# Designing a minibinder for a HipA-like domain protein

The target is a HipA-like C-terminal domain-containing protein from Actinomycetes.

Target sequence, possibly one domain of the protein: MVAAGETSQGRRPAAETDVSAWAVIRDEPGGRDPNKRWVAPDADSPRHEHWLWKSRQPTGDGSEYALTDCAEVVVSLLAMTLGIPAAECRYAVCDGELGLISRNVAPEGYSLNTGRTYLPEVDGYVRLPERGAEDGAAGRMRLDRGYTLESVRTVLADVAPPPGVGGYTAFGVFAGYLVLDALVGNSDRHPGNWALLESGEGARHLAPTYDHGTALGAGLTASNRAVRDPIAFARRGRANPFTPARQLLVDLALDAVHRSGAYGWLDGVATLDEVRIRATLEAPGERLSVDASTFMRRVVLENRRRLCDGDTAED

Starting binder sequence: MTDEIKEDVAILASGGSNFEAMKRVIKNLKELEDIDFMKRLLKKMKDEGDPDYIDVIKVLEERLK

Predicted complex (target, then binder):
């Protein structure tokens, strides 16, 4: 229930797509996640009109819904503004449930295989057995050892960048994904959150970035967000899946830019101004309270400053 | 169960608000019988002072009353 005095009712909602009557194309790979399914306007829709529906999930304490739809859509819009290849995301409703749809990034004739497929072939990488795998359902990923910029670079060495991104290697584009992660506080760039697109003839290129639902502090409850300083929150953003543990997102992104020479991503972040960021965070309308929108804006602005200034201090 | 909690706590220490890891930690801590582990975890979390642990600390404090 929206509290009295909140301005969410007075903010126009972002455009949203009602997918209640859309065809279900297939369940999510690996199982029966009731919060995700592939949908399309019609059963014979072409692959680029297949979208992954995602409903909101409860916060960790179960007291409310996490703001995952807002995080995914906002991050997708920021990526597009920065020229970072990303899955198109839109706000959606399915049978009265709030969520988002994320456009399929795999063109016809290509399969999508995540970094989990390729990284175990790299010397020094140790893939841990998944937890909770059963009955053909995919288990939960664990924190593998040896997940480093070097292991990712090794996987991407003979991989083309996404089409339409001139001037970068695939690893250079991946550095852009890490810049985006640092900007929005996405601490969850695990091997399953990036992928290669492979043709039947073996051509491979890096897929657009996807799955940003934990960005922007989307999992914070409203009460926890209210007591958190967004500047301090931003400064504590860590790239937890990577080795060594607890690296700051900004440090990792800057390191990836230096290793790849992809400095254009930092130039793009420097041109991203507060008016543009504010407009992007107001687009959710009543899905995002004024307090949450303000928190998220301040996180993005602080991380932008840190990326542009090279300032990585936690305090 | 304690190994899984340690892994999920490592995920939580990211500043990113991973709600799925938080849900698992809370559920597991409510069921855990290893009191010494819970005391050590609470001390570690309070020593770090990381606000990402707010809800986990609440659960541990309730369990250790």
């Amino acid at each position: 229930m929206v509290a009295a005095g909140e301005t969410s009712q007075g903010r126009r909602p972002a455009a949203e797509t009602d997918v209640s009557a859309w065809a279900v194309i297939r369940d999510e790979p690996g199982g029966r996640d009731p919060n995700k399914r592939w949908v399309a306007p019609d059963a014979d829709s072409p692959r680029h009109e297949h979208w992954l529906w995602k409903s909101r999930q409860p916060t960790g304490d179960g007291s409310e819904y996490a703001l995952t739809d807002c995080a995914e859509v906002v991050v997708s819009l920021l990526a597009m503004t920065l020229g970072i290849p990303a899955a198109e995301c839109r706000y959606a409703v399915c049978d009265g449930e709030l969520g988002l749809i994320s456009r399929n990034v795999a063109p016809e004739g290509y399969s999508l295989n995540t970094g989990r497929t390729y990284l175990p072939e790299v010397d020094g990488y140790v893939r841990l057995p998944e937890r909770g795998a059963e009955d053909g359902a995919a288990g939960r990923m664990r924190l593998d050892r040896g997940y480093t910029l070097e292991s990712v670079r090794t996987v991407l060495a003979d991989v083309a960048p996404p089409p339409g991104v001139g001037g970068y290697t695939a690893f250079g584009v991946f550095a852009g994904y890490l810049v985006l992660d640092a900007l929005v506080g996405n601490s969850d760039r695990h091997p399953g959150n990036w992928a290669l697109l492979e043709s039947g003839e073996g051509a491979r290129h890096l897929a657009p970035t996807y799955d940003h639902g934990t960005a922007l502090g989307a999992g914070l409850t409203a009460s926890n967000r209210a007591v958190r300083d967004p500047i301090a929150f931003a400064r504590r953003g860590r790239a937890n899946p990577f080795t060594p543990a607890r690296q700051l997102l900004v440090d990792l992104a800057l390191d990836a830019v230096h290793r790849s020479g992809a400095y254009g991503w930092l130039d793009g972040v420097a041109t991203l101004d507060e008016v543009r960021i504010r407009a992007t965070l107001e687009a959710p309308g009543e899905r995002l309270s004024v307090d949450a929108s303000t928190f998220m804006r301040r996180v993005v602005l602080e991380n932008r400053r840190r990326l542009c200034d090279g300032d990585t201090a936690e305090d | 169960m304690t190994d899984e909690i340690k892994e999920d706590v490592a995920i939580l220490a990211s500043g990113g608000s991973n709600f799925e890891a938080m849900k698992r930690v809370i559920k597991n801590l409510k069921e855990l019988e290893d009191i010494d582990f819970m005391k050590r975890l609470l001390k570690k979390m309070k020593d770090e002072g990381d606000p990402d642990y707010i809800d986990v600390i609440k659960v541990l404090e309730e369990r250790l009353k």

The structures and binding effects described here are all inferred by computation, and none has been observed in an experiment.

Step 1. Problem: What happens when the binder receives A10L in helix 1 together with F19N in helix 2? Solution: The pair is predicted to be neutral, so the starting sequence remains the working design. A10 only grazes target N240, whereas L10 makes a backbone hydrogen bond to it and rests against target A245 and R246. Binder E7 also picks up target L143. Meanwhile, the ring of F19 covers target Q57, T59, A66, T68 and G219, and the smaller N19 keeps only T59. A gain may be offsetting a loss, but neither swap is tested alone.

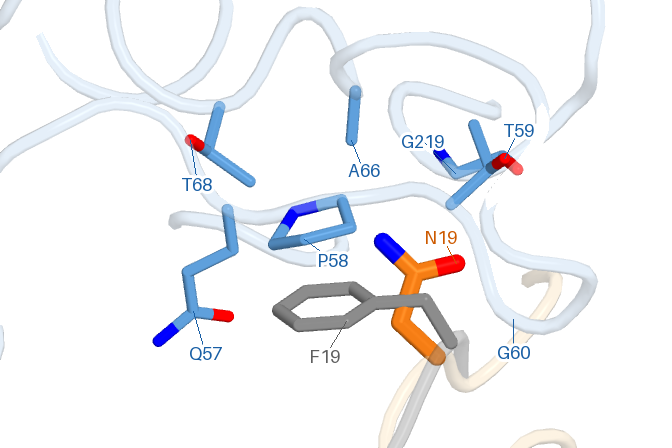
F19N is shown near target Q57, T59, A66, T68 and G219, with the old side chain in gray, the new one in orange and target residues in blue. These views use one predicted model apiece and draw its polar contacts as dashes; some don't hold up in repeat predictions, and the text doesn't count them.

Step 2. Problem: How does the binder fare with S14L, which puts a larger, hydrophobic side chain in helix 1? Solution: It is far inferior by the score, and S14 stays. The serine lies against target N240 and uses its backbone to hydrogen-bond with target S187 and the backbone of R238. With leucine, the binder cannot be placed reliably on the target. Backbone bonds require a close approach, which probably leaves little room for a bulky side chain.

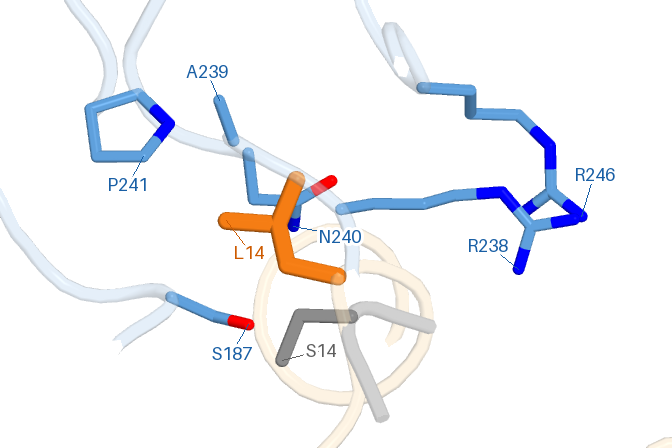
S14L is overlaid on the working design's pose beside target S187, R238 and N240.

Step 3. Problem: What follows from combining L12N in helix 1 with D52Y in helix 4? Solution: The combination is predicted to be strongly deleterious and is dropped. Binder L12 has no lasting contact with the target, while D52 forms a salt bridge with target R228. The variant yields no dependable model of the complex. Tyrosine removes the charge that pairs with the arginine, and a polar residue at position 12 might disturb the binder's own packing. Either swap could be responsible.

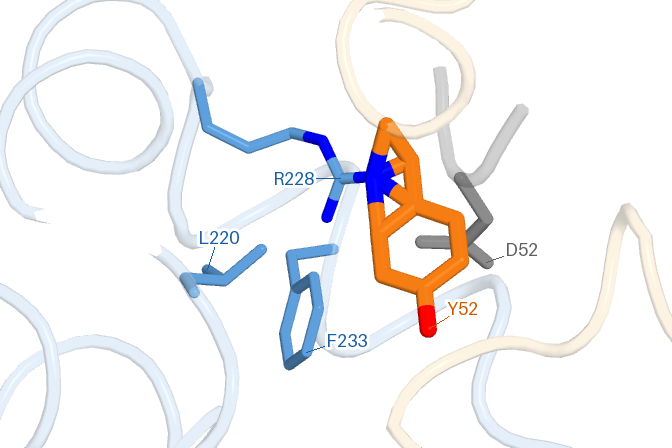
D52Y is shown with target L220, R228 and F233.

Step 4. Problem: What if helix 4 receives a small polar residue instead, with D52S as the only swap? Solution: By the score this is far inferior, so D52 is retained. Again no convincing bound arrangement emerges. Serine is unlikely to crowd its neighbors, but it cannot replace the salt bridge to target R228. The loss of negative charge, which it shares with tyrosine, is the simplest explanation.

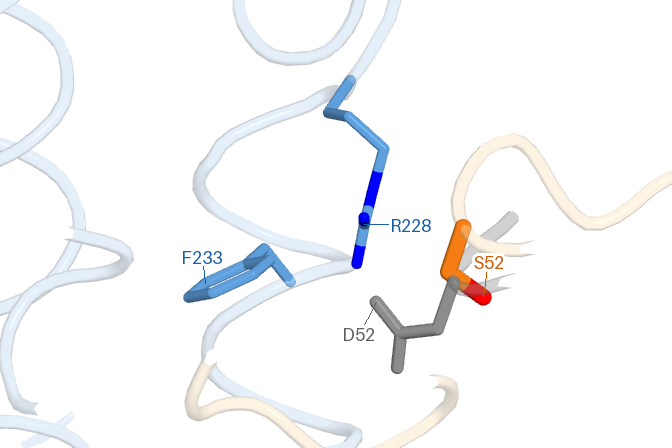
D52S appears beside target R228 and F233.

Step 5. Problem: What is the effect of N18R, in the binder loop between helices 1 and 2? Solution: The predicted effect is strongly deleterious, and the working design keeps N18. The asparagine makes only glancing contact with target D188. Arginine could in principle pair with that acid, yet the variant finds no well-defined position on the target. The long side chain may not fit, though the contacts do not settle the cause.

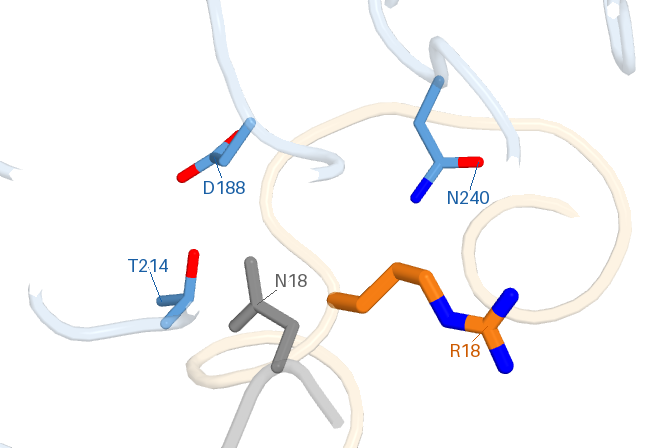
N18R is drawn with target D188, T214 and N240.

Step 6. Problem: How does shortening a helix 2 side chain with K23S change the design? Solution: The variant is superior by the score and becomes the working design. K23 scarcely reaches target G60, while S23 settles against it. Glycine leaves the target's backbone exposed, and a small residue may fit there more easily than a long, flexible lysine. Removing a positive charge might also help at a site rich in arginines.

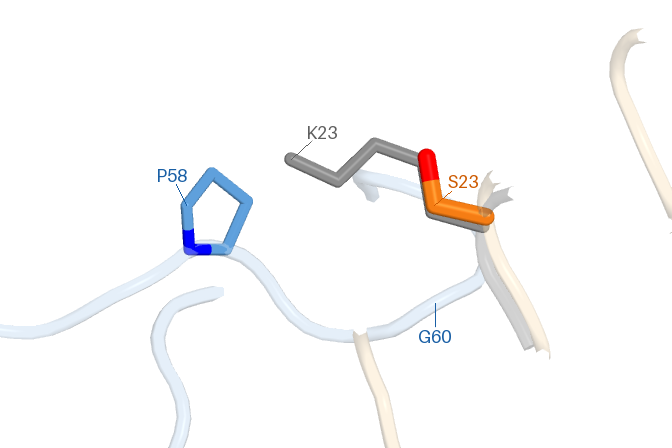
K23S is shown next to target P58 and G60.

Step 7. Problem: With S23 in place, what does F19Q do in helix 2? Solution: It is predicted to be neutral and is not carried forward. Q19 keeps the phenylalanine's packing against target T59 and A66, gives up T68 and G219, and forms a hydrogen bond with target Q57. Binder E20 gains a hydrogen bond to Q57 as well. The new polar contacts plausibly make up for the lost ring.

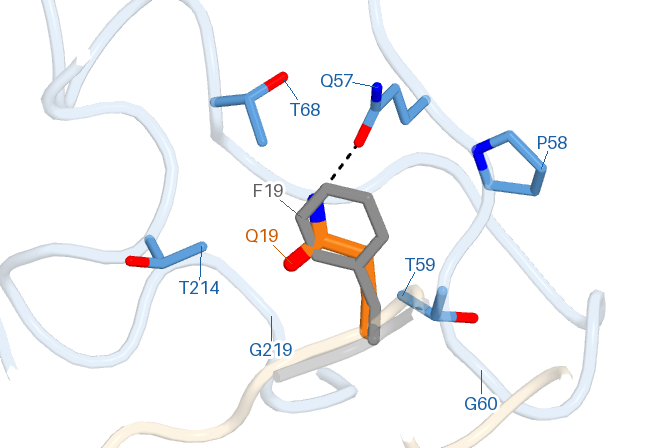
F19Q is pictured among target Q57, T59, T68 and G219.

Step 8. Problem: How does a polar ring compare at the same position, through F19H? Solution: This swap is predicted to be beneficial, and H19 joins S23 in the working design. Histidine lies against target Q57 and T59, without the phenylalanine's reach to A66, T68 and G219. The extent of packing therefore does not explain the gain. One possibility is that histidine suits this polar target loop by combining a flat face with the ability to hydrogen-bond, whereas phenylalanine is wholly nonpolar and the amides lack a ring.

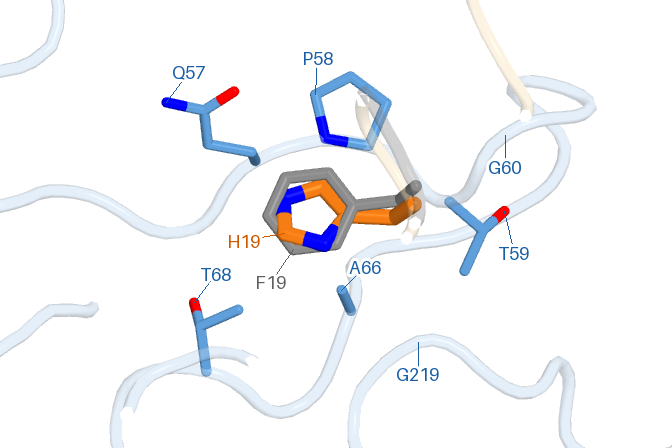
F19H is shown with target Q57, T59, A66, T68 and G219.

Step 9. Problem: What comes of placing an aromatic residue early in helix 1 with I5Y? Solution: The result is far inferior by the score, and I5 stays. The isoleucine has no persistent target contact, yet with tyrosine the complex can no longer be modelled with confidence. Direct contacts offer no explanation. The larger residue may disturb how helix 1 sits within the binder.

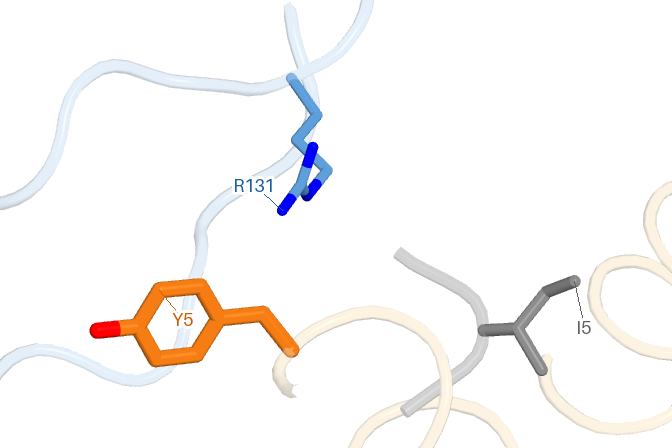
I5Y is superimposed on the working design's pose, with target R131 drawn.

Step 10. Problem: How does helix 1 respond to S14N, which keeps the position polar? Solution: The swap is predicted to be strongly deleterious and is discarded. In the working design, S14 nestles against target R238 and N240 while its backbone bonds to target S187 and R238. Asparagine, like leucine, leaves the binder without a reliable placement. Since a polar and a hydrophobic replacement behave alike, size is the likely constraint.

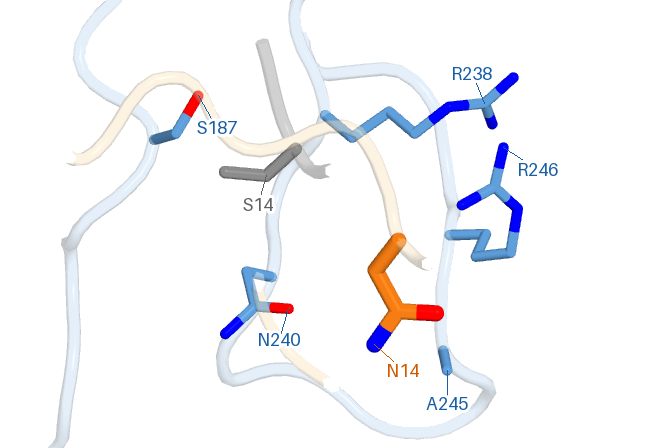
S14N is overlaid on the working design's pose near target S187, R238 and N240.

Step 11. Problem: Where does M22H, in helix 2, leave the design? Solution: It is inferior by the score, so M22 remains. Both methionine and histidine rest against target G60, and the contacts do not account for the difference. A flexible, nonpolar chain may simply mold to this stretch of backbone better than a rigid, polar ring.

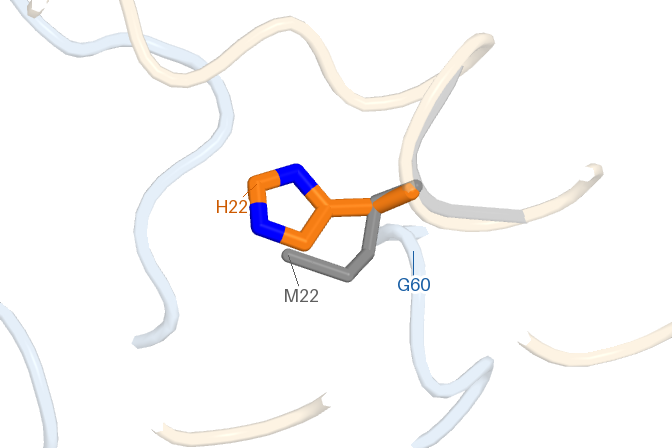
M22H is shown beside target G60.

Step 12. Problem: What happens when I5Y in helix 1 is paired with S17G in the following loop? Solution: Together they are predicted to be strongly deleterious, and the working design is unchanged. S17 lies against target G217, G219 and L220 and hydrogen-bonds to the backbone of G219, whereas G17 has just a backbone-to-backbone bond with G219. Y5 makes no stable target contact, but the binder shifts. Its E7 loses salt bridges to target R131 and R142, and its E4 leaves R131 while gaining a bridge to R142. Step 9 makes I5Y the likelier cause, although S17G is not tested alone.

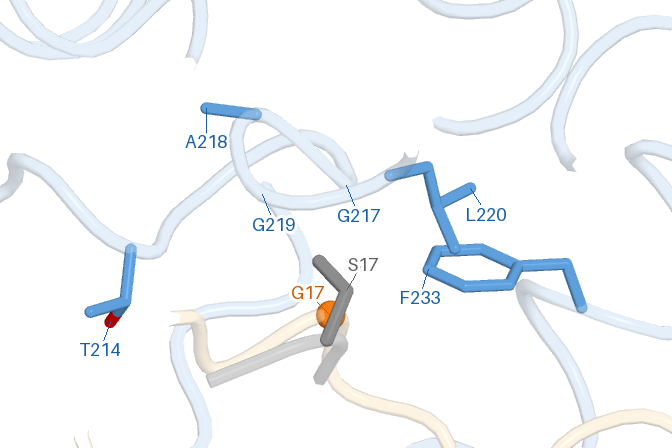
S17G is drawn with target G217, A218, G219 and L220.

Step 13. Problem: What does a branched, hydrophobic residue do in that loop, as S17I? Solution: The variant is inferior by the score and is set aside. I17 touches target G219, L220 and F233, and binder A10 gains a backbone hydrogen bond to target N240. However, the serine's contact with target G217 and its hydrogen bond to G219 are gone. The added hydrophobic contact apparently does not repay the cost of fitting a bulky residue against the target's backbone.

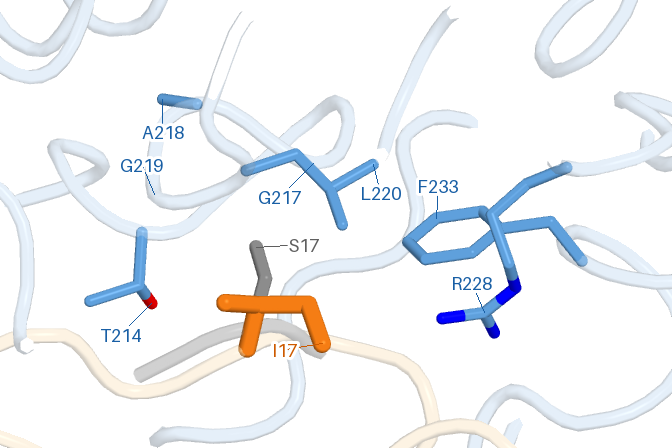
S17I appears among target G217, G219, L220 and F233.

Step 14. Problem: How do H19S and I26L, both in helix 2, fare together? Solution: The prediction is strongly deleterious, so H19 and I26 are kept. H19 ordinarily leans on target Q57 and T59, and I26 on target D61, but the variant has no trustworthy bound model. Serine removes the ring and leucine changes the branching, so both ends of the contact with this target loop may suffer. Their separate effects are unknown.

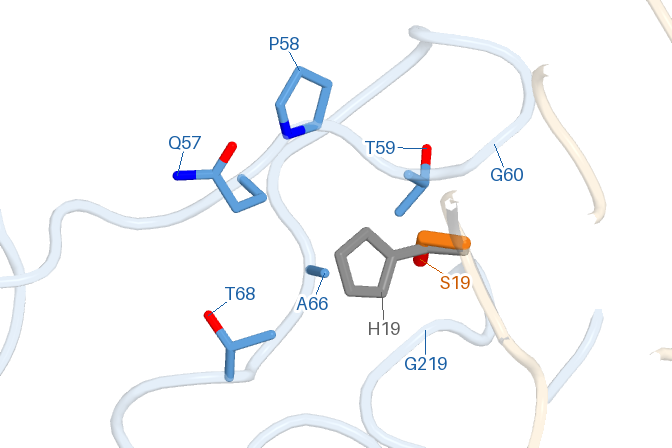
H19S is shown near target Q57, T59 and G219.

Step 15. Problem: What results from S17G in the loop together with D55E in helix 4? Solution: The pair is superior by the score, and both swaps enter the working design. G17 gives up the serine's hydrogen bond and only brushes target G219, L220 and F233. E55 keeps the aspartate's hydrogen bond to target N224, adds one to T221, and packs against N224 and D61, although it remains near the like charge of D61. Binder H19 now meets target G219, and binder P51 gains a backbone hydrogen bond to N224 while losing contact with target R236. Binder S14 loses its bond to target S187. Glutamate's longer reach and glycine's flexibility may both contribute, but neither can be credited alone.

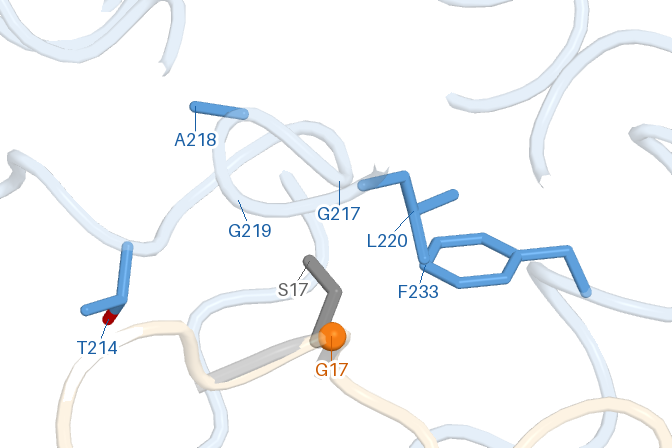
S17G is pictured with target G219, L220 and F233.

The best design overall carries S17G, F19H, K23S and D55E. It is far superior to the start by the score, and its interface is predicted with confidence.

Final binder sequence: MTDEIKEDVAILASGGGNHEAMSRVIKNLKELEDIDFMKRLLKKMKDEGDPDYIEVIKVLEERLK

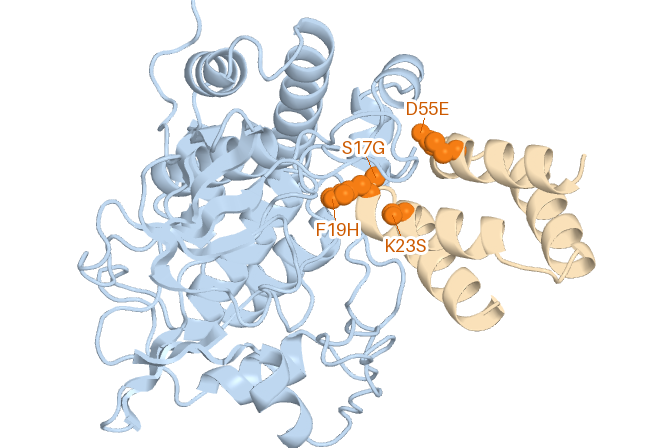
The whole final complex is shown with the target in pale blue, the binder in pale orange and the side chains that differ from the start as orange spheres.

The predictions favor a binder that meets this target's arginines with acidic side chains. Binder E4 pairs with target R140, E7 with R131 and R142, D50 with R236, and D52 with R228 and R236. Of these, only D52 is tested directly, and removing its charge is predicted to be very costly. Nearby, glutamate at binder position 55 reaches target T221 and N224, and is favored in combination with glycine at 17.

Where the binder approaches the target's backbone closely, the predictions favor small residues: serine at 14, serine or glycine at 17, and serine at 23. Along the target loop from Q57 to D61, they prefer histidine at binder position 19 and methionine over histidine at 22, with I26 supplying further packing. They argue against enlarging position 14, placing isoleucine at 17 or arginine at 18, and combining H19S with I26L. They also disfavor tyrosine at position 5, even though that position makes no steady contact with the target.